Notebook: redesigning a two-helix minibinder against SdhE

The target is SdhE, the FAD assembly factor from Gammaproteobacteria, a small protein that helps attach the FAD cofactor to succinate dehydrogenase. The chain used here may be one domain of it.

Target sequence: MISDVEFRRLIWHSRRGMLELDVLLGPFTQLHFKTLDDTDQAHYLRLIEGEDADIWGWLQGTLAPADADIGRIVAMINEKVGAGLVR

The binder is a 66-residue minibinder whose two helices both face the target.

Starting binder sequence: SEEDRAVAAEYRRLAAQLREKIMRYMREGVKSPEERRSARTYIKLLYVLARWFREFLRQVAREAAQ

In silico complex, binder last:
């Protein structure tokens, strides 16, 4: 389970400076990250370490996710925050 | 609460940026297929953000009623 310090750091890290990502990652981190089990939390942390262009490509559906676990997290973000942006 | 105010501030910041991008396209016109897709994306993102914020406000109202 993530500590309060780690969670605040994650919120900061989810602010990418890219408008498209801030709209999707910010709300997901704030509202949904803590509801994930430990495994999915780890996958989200890996996703956040990715390059902005890669993350955006995954969320848009124009780039195949790096692996199936990242793909599951991308699907969750689109389901819980996105409104059919690419699907 | 202080967390609630922070969430509202983030919404306002992101919404302002999205509206500014959309208004720029409206003023200057869309000049390419790429710009048209970008404008549609920003409009969709504004809808996403508005839906998220409406849900947030409902949660705040429920908590205030307790």
């Amino acid at each position: 389970m993530i500590s309060d310090v780690e969670f605040r750091r994650l919120i900061w890290h989810s602010r990418r400076g890219m408008l498209e990502l801030d709209v999707l990652l910010g709300p997901f981190t704030q509202l949904h990250f803590k509801t994930l089990d430990d495994t999915d939390q780890a996958h989200y942390l890996r996703l956040i370490e990715g390059e902005d262009a890669d993350i955006w490509g995954w969320l848009q559906g124009t780039l195949a996710p790096a692996d199936a676990d990242i793909g599951r997290i991308v699907a969750m973000i689109n389901e819980k925050v996105g409104a059919g942006l690419v699907r | 609460s202080e967390e609630d105010r922070a969430v509202a501030a983030e919404y306002r910041r992101l919404a302002a940026q999205l509206r500014e991008k959309i208004m720029r396209y409206m003023r200057e016109g869309v000049k390419s297929p790429e710009e048209r897709r970008s404008a549609r994306t920003y409009i969709k993102l504004l809808y996403v953000l508005a839906r998220w914020f409406r849900e947030f406000l409902r949660q705040v109202a429920r908590e205030a009623a307790q």

The site is mostly helical and mostly greasy. Target residues L19, V23, L24, P27 and L31 form a nonpolar strip, with the acidic residues E20 and D22 beside it. W56 lies at one edge, and a loop with V81, G82 and L85 nearby supplies more surface. In the starting model, binder helix 1 lays L14, Q17, L18 and K21 against L19, D22 and V23. Helix 2 brings T41, Y42, K44, L45, V48, L49 and W52, with L45 near the middle, touching E20, V23, L24 and L85. Nothing here is measured: the complexes are predicted structures, and each outcome is a judgment computed from them. Each step starts from the template, the best design so far.

Step 1. The replacements are K44E+L45V, neighbors on binder helix 2. In the template, K44 lies against target L85, and L45 reaches E20, V23, L24 and L85. If the binder takes on this pair, its engagement with the target will likely be severely impaired, so the template stays. Neither new side chain settles into a reliable position in the model. Valine is shorter than leucine and may underfill the greasy patch, but K44E also reverses a charge, and the two effects can't be separated.

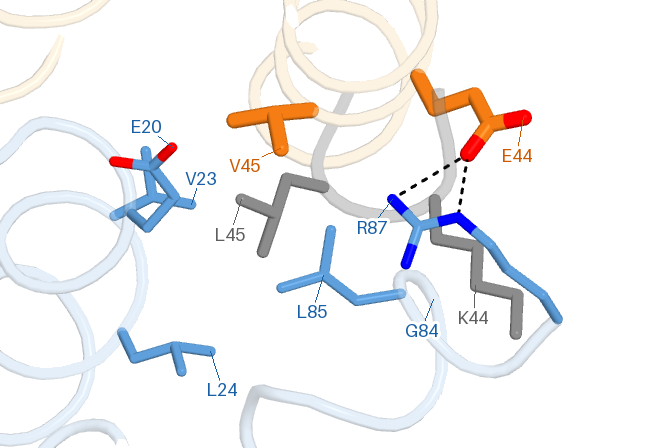
Close-up of K44E and L45V near target residues E20, V23, L24, G84, L85 and R87, with the old side chains in gray, the new ones in orange and the target's residues in blue. The close-ups each come from a single predicted structure, whose polar contacts are dashed; some don't hold up in repeat predictions, and the text doesn't count them.

Step 2. The replacement is L18I on binder helix 1, where L18 packs against target L19 and V23. In this binder, L18I is predicted to leave binding about the same, and the template is kept. I18 still touches L19 but no longer V23. The two side chains are equally greasy and equal in size, differing only in where they branch, which probably explains the small effect.

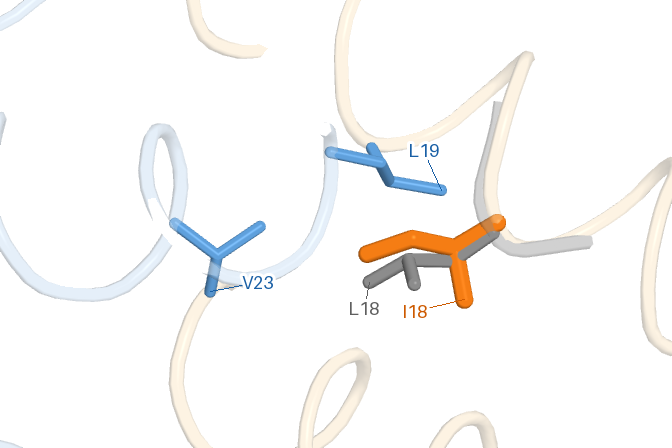
Close-up of L18I beside target residues L19 and V23.

Step 3. The replacement is L45D, at the helix 2 position that covers target E20, V23, L24 and L85. Carrying L45D, the binder forms a predicted interaction that is far weaker than the template's, and the change is dropped. D45 has no dependable placement. A short, negatively charged side chain is a poor match for V23 and L24, and E20 close by is likely to repel it.

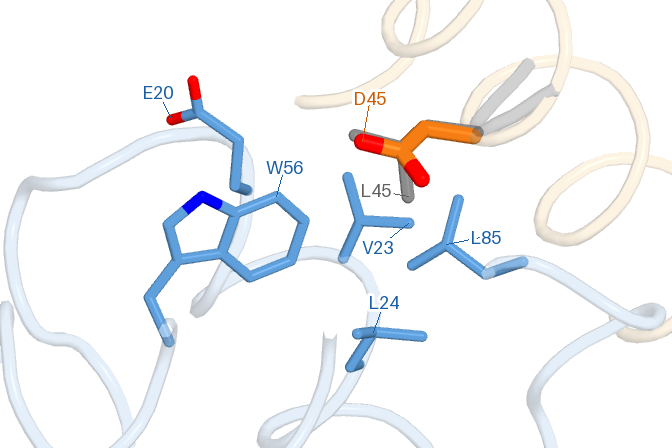
Close-up of L45D, laid onto the earlier design's pose, with target residues E20, V23, L24, W56 and L85.

Step 4. The replacements are Q17L+K21V on binder helix 1. Both old residues lie along target L19, Q17 and K21 each touching it with the carbon part of a longer side chain. If the binder takes on both, its engagement with the target will likely be impaired, and the template is unchanged. The model gives neither L17 nor V21 a trustworthy contact. Added greasiness evidently isn't enough here; the loss of reach at 21 may matter, though the pair leaves the cause open.

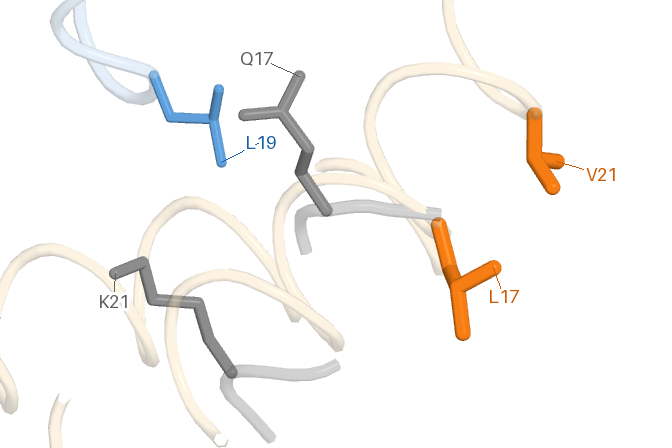
Close-up of Q17L and K21V around target residue L19.

Step 5. The replacements are Q17M+L45I, one on each helix. Q17 rests on target L19, while L45 covers E20, V23, L24 and L85. In this binder, the pair is predicted to reduce binding, and it isn't carried forward. Both new residues lack a clear position. Isoleucine is as greasy as leucine but branches closer to the backbone, so shape may be the problem at 45. Q17M could equally be responsible.

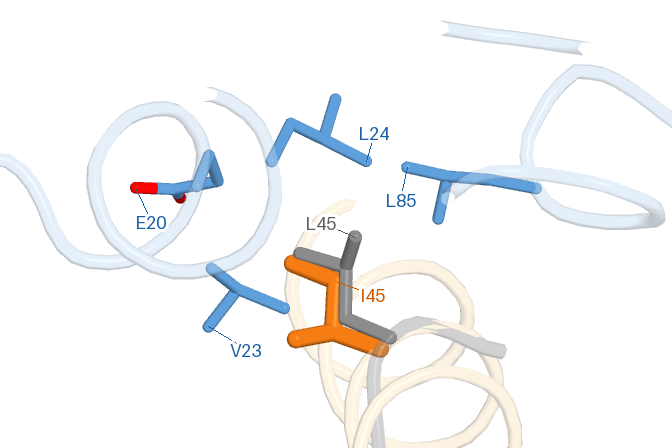
Close-up of L45I with target residues E20, V23, L24 and L85.

Step 6. The replacement is L45R, again at the center of helix 2, where the leucine touches target E20, V23, L24 and L85. Carrying L45R, the binder forms a modelled interaction much weaker than the template's, which therefore stands. R45 can't be placed with confidence. Its positive charge might have suited E20, but any such gain apparently doesn't repay putting a charge among nonpolar neighbors.

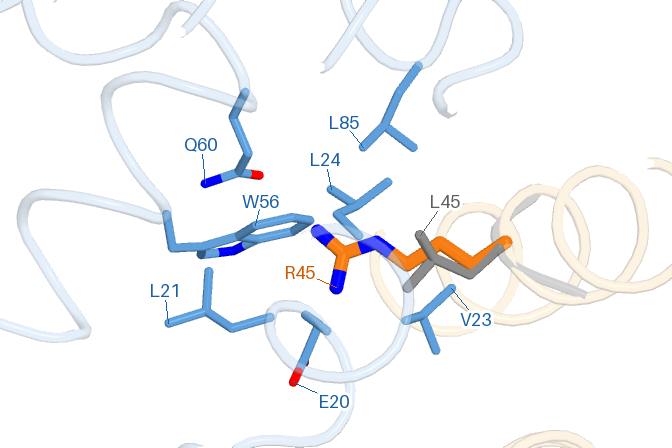
Close-up of L45R, laid onto the earlier design's pose, with target residues E20, L21, V23, L24, W56, Q60 and L85.

Step 7. The replacement is L49E, one helical turn after L45. L49 packs on target V23. If the binder takes on L49E, its engagement with the target will likely be impaired, and the template remains in use. The model shows no reliable contact for E49. A charged side chain gains nothing from V23, and the acidic target residues nearby probably make it less welcome still.

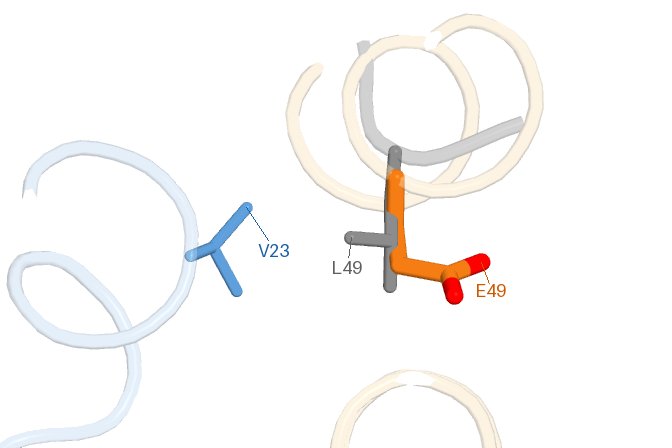
Close-up of L49E beside target residue V23.

Step 8. The replacement is V48T on helix 2, where V48 leans on target V81 and G82 in the loop region. In this binder, V48T is predicted to boost binding by a large margin, and the design carrying it becomes the template. T48 keeps V81 and gives up G82. Elsewhere, E3 forms a salt bridge with R8, Y11 meets P27, and R51 hydrogen-bonds to the backbone of K80, while Y42 lets go of L19. Threonine is close to valine in size but more polar, which may suit a spot at the edge of the greasy strip. The direct contacts alone don't account for so large a gain.

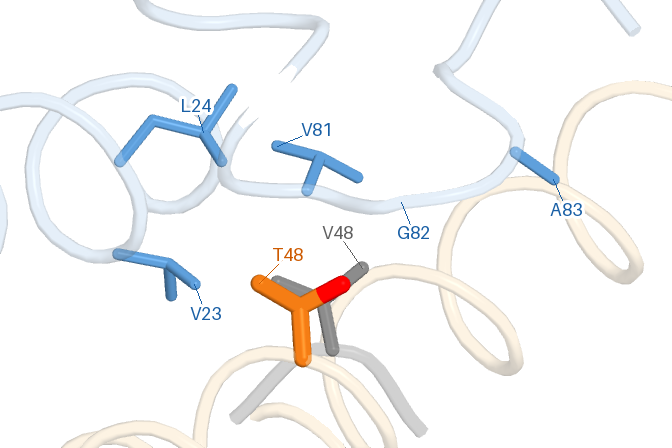
Close-up of V48T near target residues V23, L24, V81, G82 and A83.

Step 9. The replacement is E3R, near the start of binder helix 1. In the new template, E3 makes a salt bridge with target R8. Carrying E3R, the binder forms a predicted interaction far weaker than the template's, and E3 is retained. R3 instead hydrogen-bonds to the backbone of Q30. E10 now pairs with target R15, but binder R13 also sits near R15, like charge facing like. Contacts from Y11 to P27 and from R51 to the backbones of K80 and V81 disappear. Swapping a negative charge for a positive one opposite R8 is the likeliest cause.

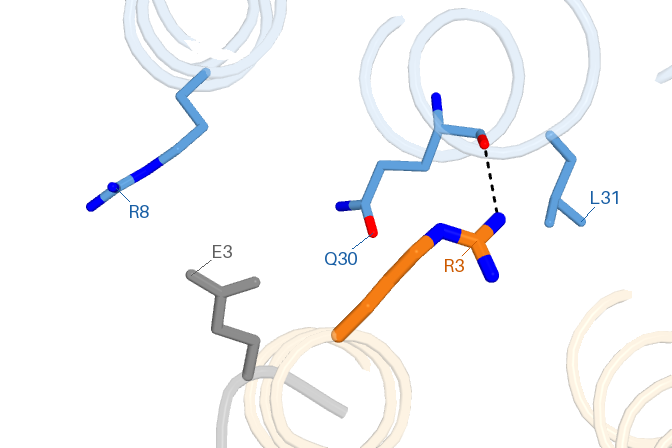
Close-up of E3R with target residues R8, Q30 and L31.

Step 10. The replacement is W52F on helix 2. W52 packs on target L24, P27, L31 and K80. If the binder takes on W52F, its engagement with the target will likely be greatly enhanced, and the template now carries F52 along with T48. F52 touches the same four residues, while R51 loses its hydrogen bond to the backbone of V81. The contact list doesn't explain the improvement. One possibility is that the smaller aromatic ring fills the same greasy space with less crowding.

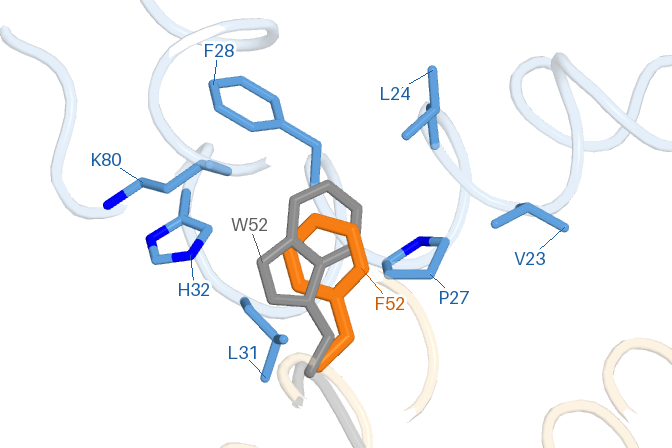
Close-up of W52F with target residues V23, L24, P27, F28, L31, H32 and K80.

Step 11. The replacement is L45K. In the current template, L45 packs on target E20, V23 and L24. In this binder, L45K is predicted to reduce binding strongly, so the leucine stays. K45 finds no settled position. As with arginine here, a positive charge near E20 seems unable to make up for the greasy contact lost on V23 and L24.

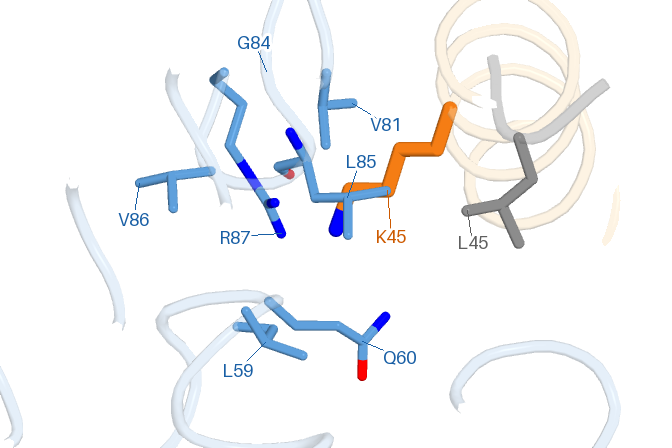
Close-up of L45K, laid onto the earlier design's pose, with target residues L59, Q60, V81, G84, L85, V86 and R87.

Step 12. The replacements are Q17D+L45F. Q17 touches target L19 from helix 1, and L45 touches E20, V23 and L24 from helix 2. Carrying both, the binder forms a computed interaction much weaker than that of the template, which is left as it was. Neither D17 nor F45 is placed convincingly. Phenylalanine is greasy but bulkier than leucine, and aspartate brings a charge to L19. Either could be at fault.

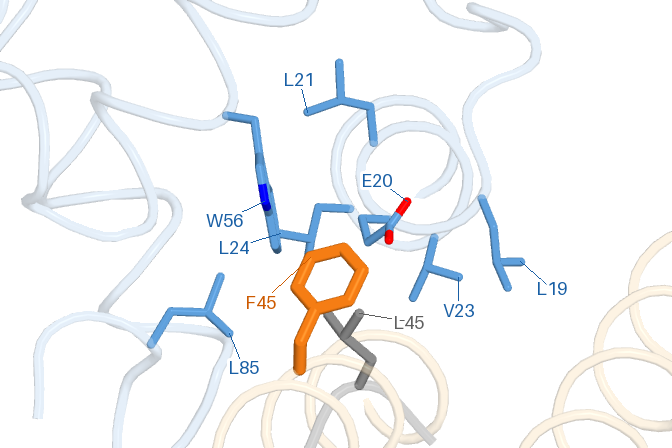
Close-up of L45F, laid onto the earlier design's pose, with target residues L19, E20, L21, V23, L24, W56 and L85.

Step 13. The replacements are K21L+F52L. K21 runs along target L19, and F52 covers L24, P27, L31 and K80. If the binder takes on this pair, its engagement with the target will likely be badly impaired, and neither change is kept. Both new leucines are left without a dependable contact. Losing the aromatic ring at 52 may leave P27 and L31 less well covered, though K21L clouds the reading.

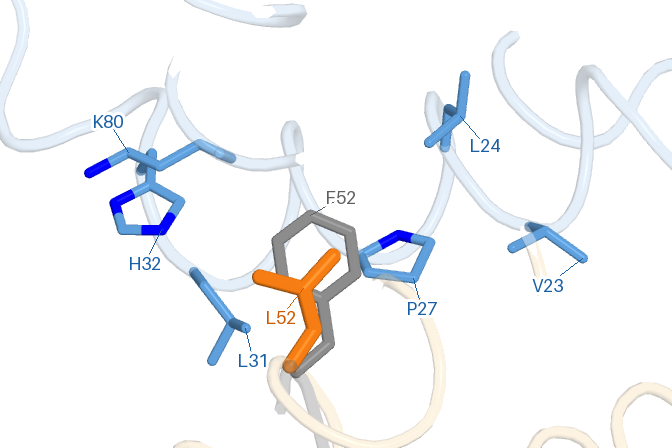
Close-up of F52L, laid onto the earlier design's pose, with target residues V23, L24, P27, L31, H32 and K80.

Step 14. The replacements are E3D+V7T, one turn apart on helix 1. In the present template, E3 no longer holds a steady target contact, and V7 packs on target Q30. In this binder, the pair is predicted to boost binding, and both replacements enter the template. D3 forms a salt bridge with R8, while T7 makes only slight contact with Q30. Opposite charges at 3 and R8 offer a plausible reason, but the separate share of V7T is unknown.

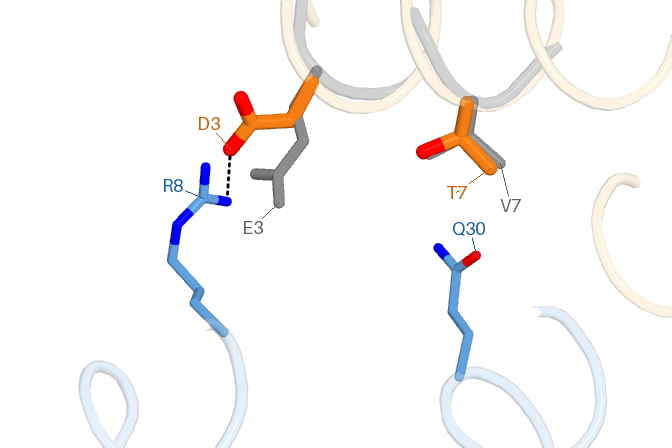
Close-up of E3D and V7T with target residues R8 and Q30.

Step 15. The replacements are F52Y+F56Y, one turn apart on helix 2. F52 packs on target L24, P27, L31 and K80, and F56 on Q30. Carrying both, the binder forms a predicted interaction far weaker than the template's, and both phenylalanines stay. Y52 keeps P27 and L31 but trades L24 and K80 for H32 and V81. Y56 moves to L31, Y42 regains L19, and R51 loses the backbone of K80. The added hydroxyl groups probably fit this greasy surface poorly, though which one costs more is unclear.

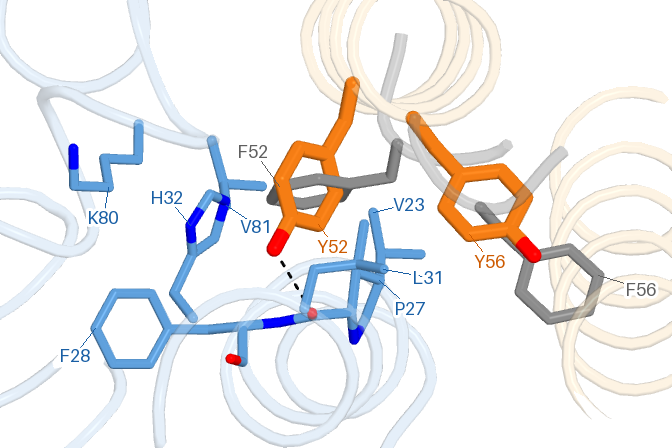
Close-up of F52Y and F56Y with target residues V23, P27, F28, L31, H32, K80 and V81.

Step 16. The replacement is L45N, where the leucine packs on target E20, V23 and L24. If the binder takes on L45N, its engagement with the target will likely be greatly impaired, and the template holds. N45 keeps only V23, although T7 now packs on Q30. Asparagine has no charge, so polarity alone appears costly at this position.

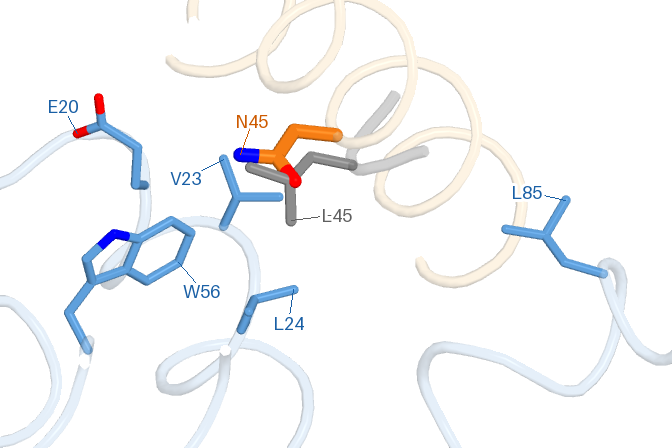
Close-up of L45N with target residues E20, V23, L24, W56 and L85.

Step 17. The replacements are L45Y+T48Y on helix 2. L45 packs on target E20, V23 and L24, and T48 on V81. In this binder, the pair is predicted to reduce binding sharply, and it is set aside. Y45 holds all three of the old contacts, and Y48 reaches V23, P27, K80 and V81. K44 also gains V81. Yet T41 loses W56, L49 loses V23, and F52 loses L24. Two bulky rings probably push their neighbors out of place.

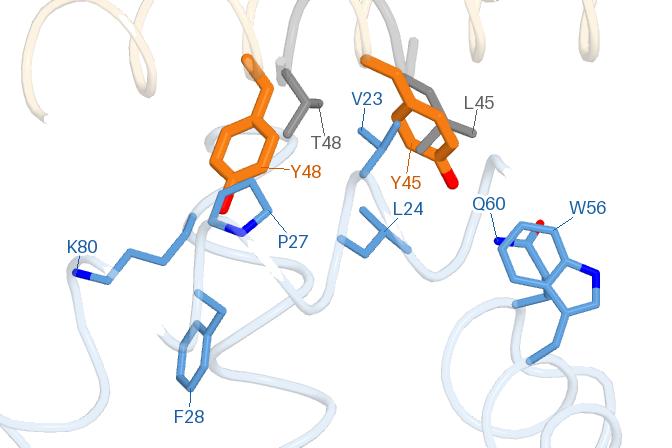
Close-up of L45Y and T48Y with target residues V23, L24, P27, F28, W56, Q60 and K80.

Step 18. The replacements are L49V+F52M on helix 2. L49 packs on target V23, and F52 on L24, P27, L31 and K80. Carrying both, the binder forms a modelled interaction much weaker than that of the template, which is unchanged. V49 still meets V23, but M52 keeps only P27 and adds V81. K44 gains A83, T48 gains V23, R51 gains the backbone of V81, and L18 loses V23. The reduced cover at 52 is a likely cause, since methionine lacks the aromatic ring, but L49V may contribute.

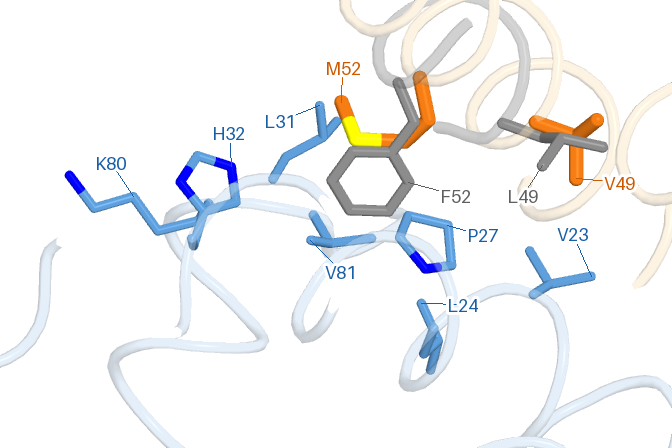
Close-up of L49V and F52M with target residues V23, L24, P27, L31, H32, K80 and V81.

The best design overall is the template from step 14, which differs from the start by E3D, V7T, V48T and W52F. Its predicted interaction is far stronger than that of the starting binder, and its modelled interface is confident.

Final binder sequence: SEDDRATAAEYRRLAAQLREKIMRYMREGVKSPEERRSARTYIKLLYTLARFFREFLRQVAREAAQ

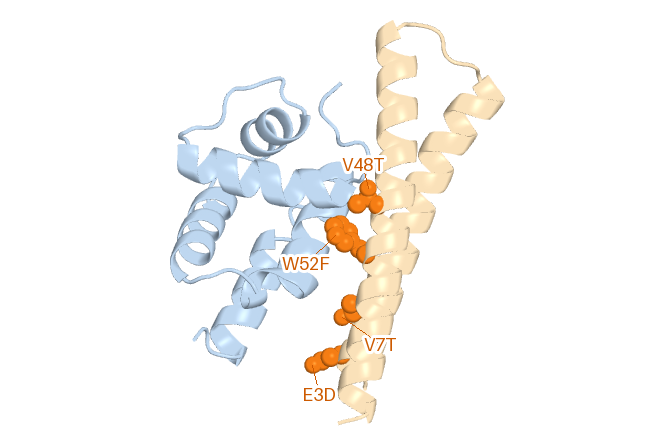
The whole final complex, with the target in pale blue, the binder in pale orange and the side chains that differ from the start as orange spheres.

What this target wants, as far as the predictions show, is a greasy, closely fitted helix 2 with well-chosen polar contacts around it. Position 45 is the most demanding. The predictions favor leucine there, against target E20, V23 and L24. Acidic, basic and uncharged polar replacements all fare far worse on their own, and valine, isoleucine, phenylalanine and tyrosine fare worse in company with other changes. Keeping the contacts isn't enough, as the tyrosine pair shows.

Position 52 favors phenylalanine over tryptophan, lying on L24, P27, L31 and K80. Leucine, tyrosine and methionine all look poorer there, each tested alongside another change. Position 49 favors a greasy residue against V23: glutamate weakens the prediction by itself, while valine is tested only with F52M. Position 48 favors a small residue such as threonine beside V81, and a large ring there is doubtful.

On helix 1, position 3 favors a negative charge facing R8, and arginine is predicted to be costly. Aspartate arrives together with V7T, so its own benefit isn't settled. Position 18 accepts leucine or isoleucine near L19. Q17 and K21 are best left alone for now, since every design that changes them scores worse, though always with two changes at once.

Around the greasy center, the final model also has K44 hydrogen-bonding to the backbone of G84, R51 to the backbone of K80, Y42 to E20 and E55 to H32. These look worth keeping, though none is tested by direct replacement in the final design. The main things to avoid are charge or polarity at 45, charge at 49, a positive charge at 3, and extra bulk where the helix already fits closely.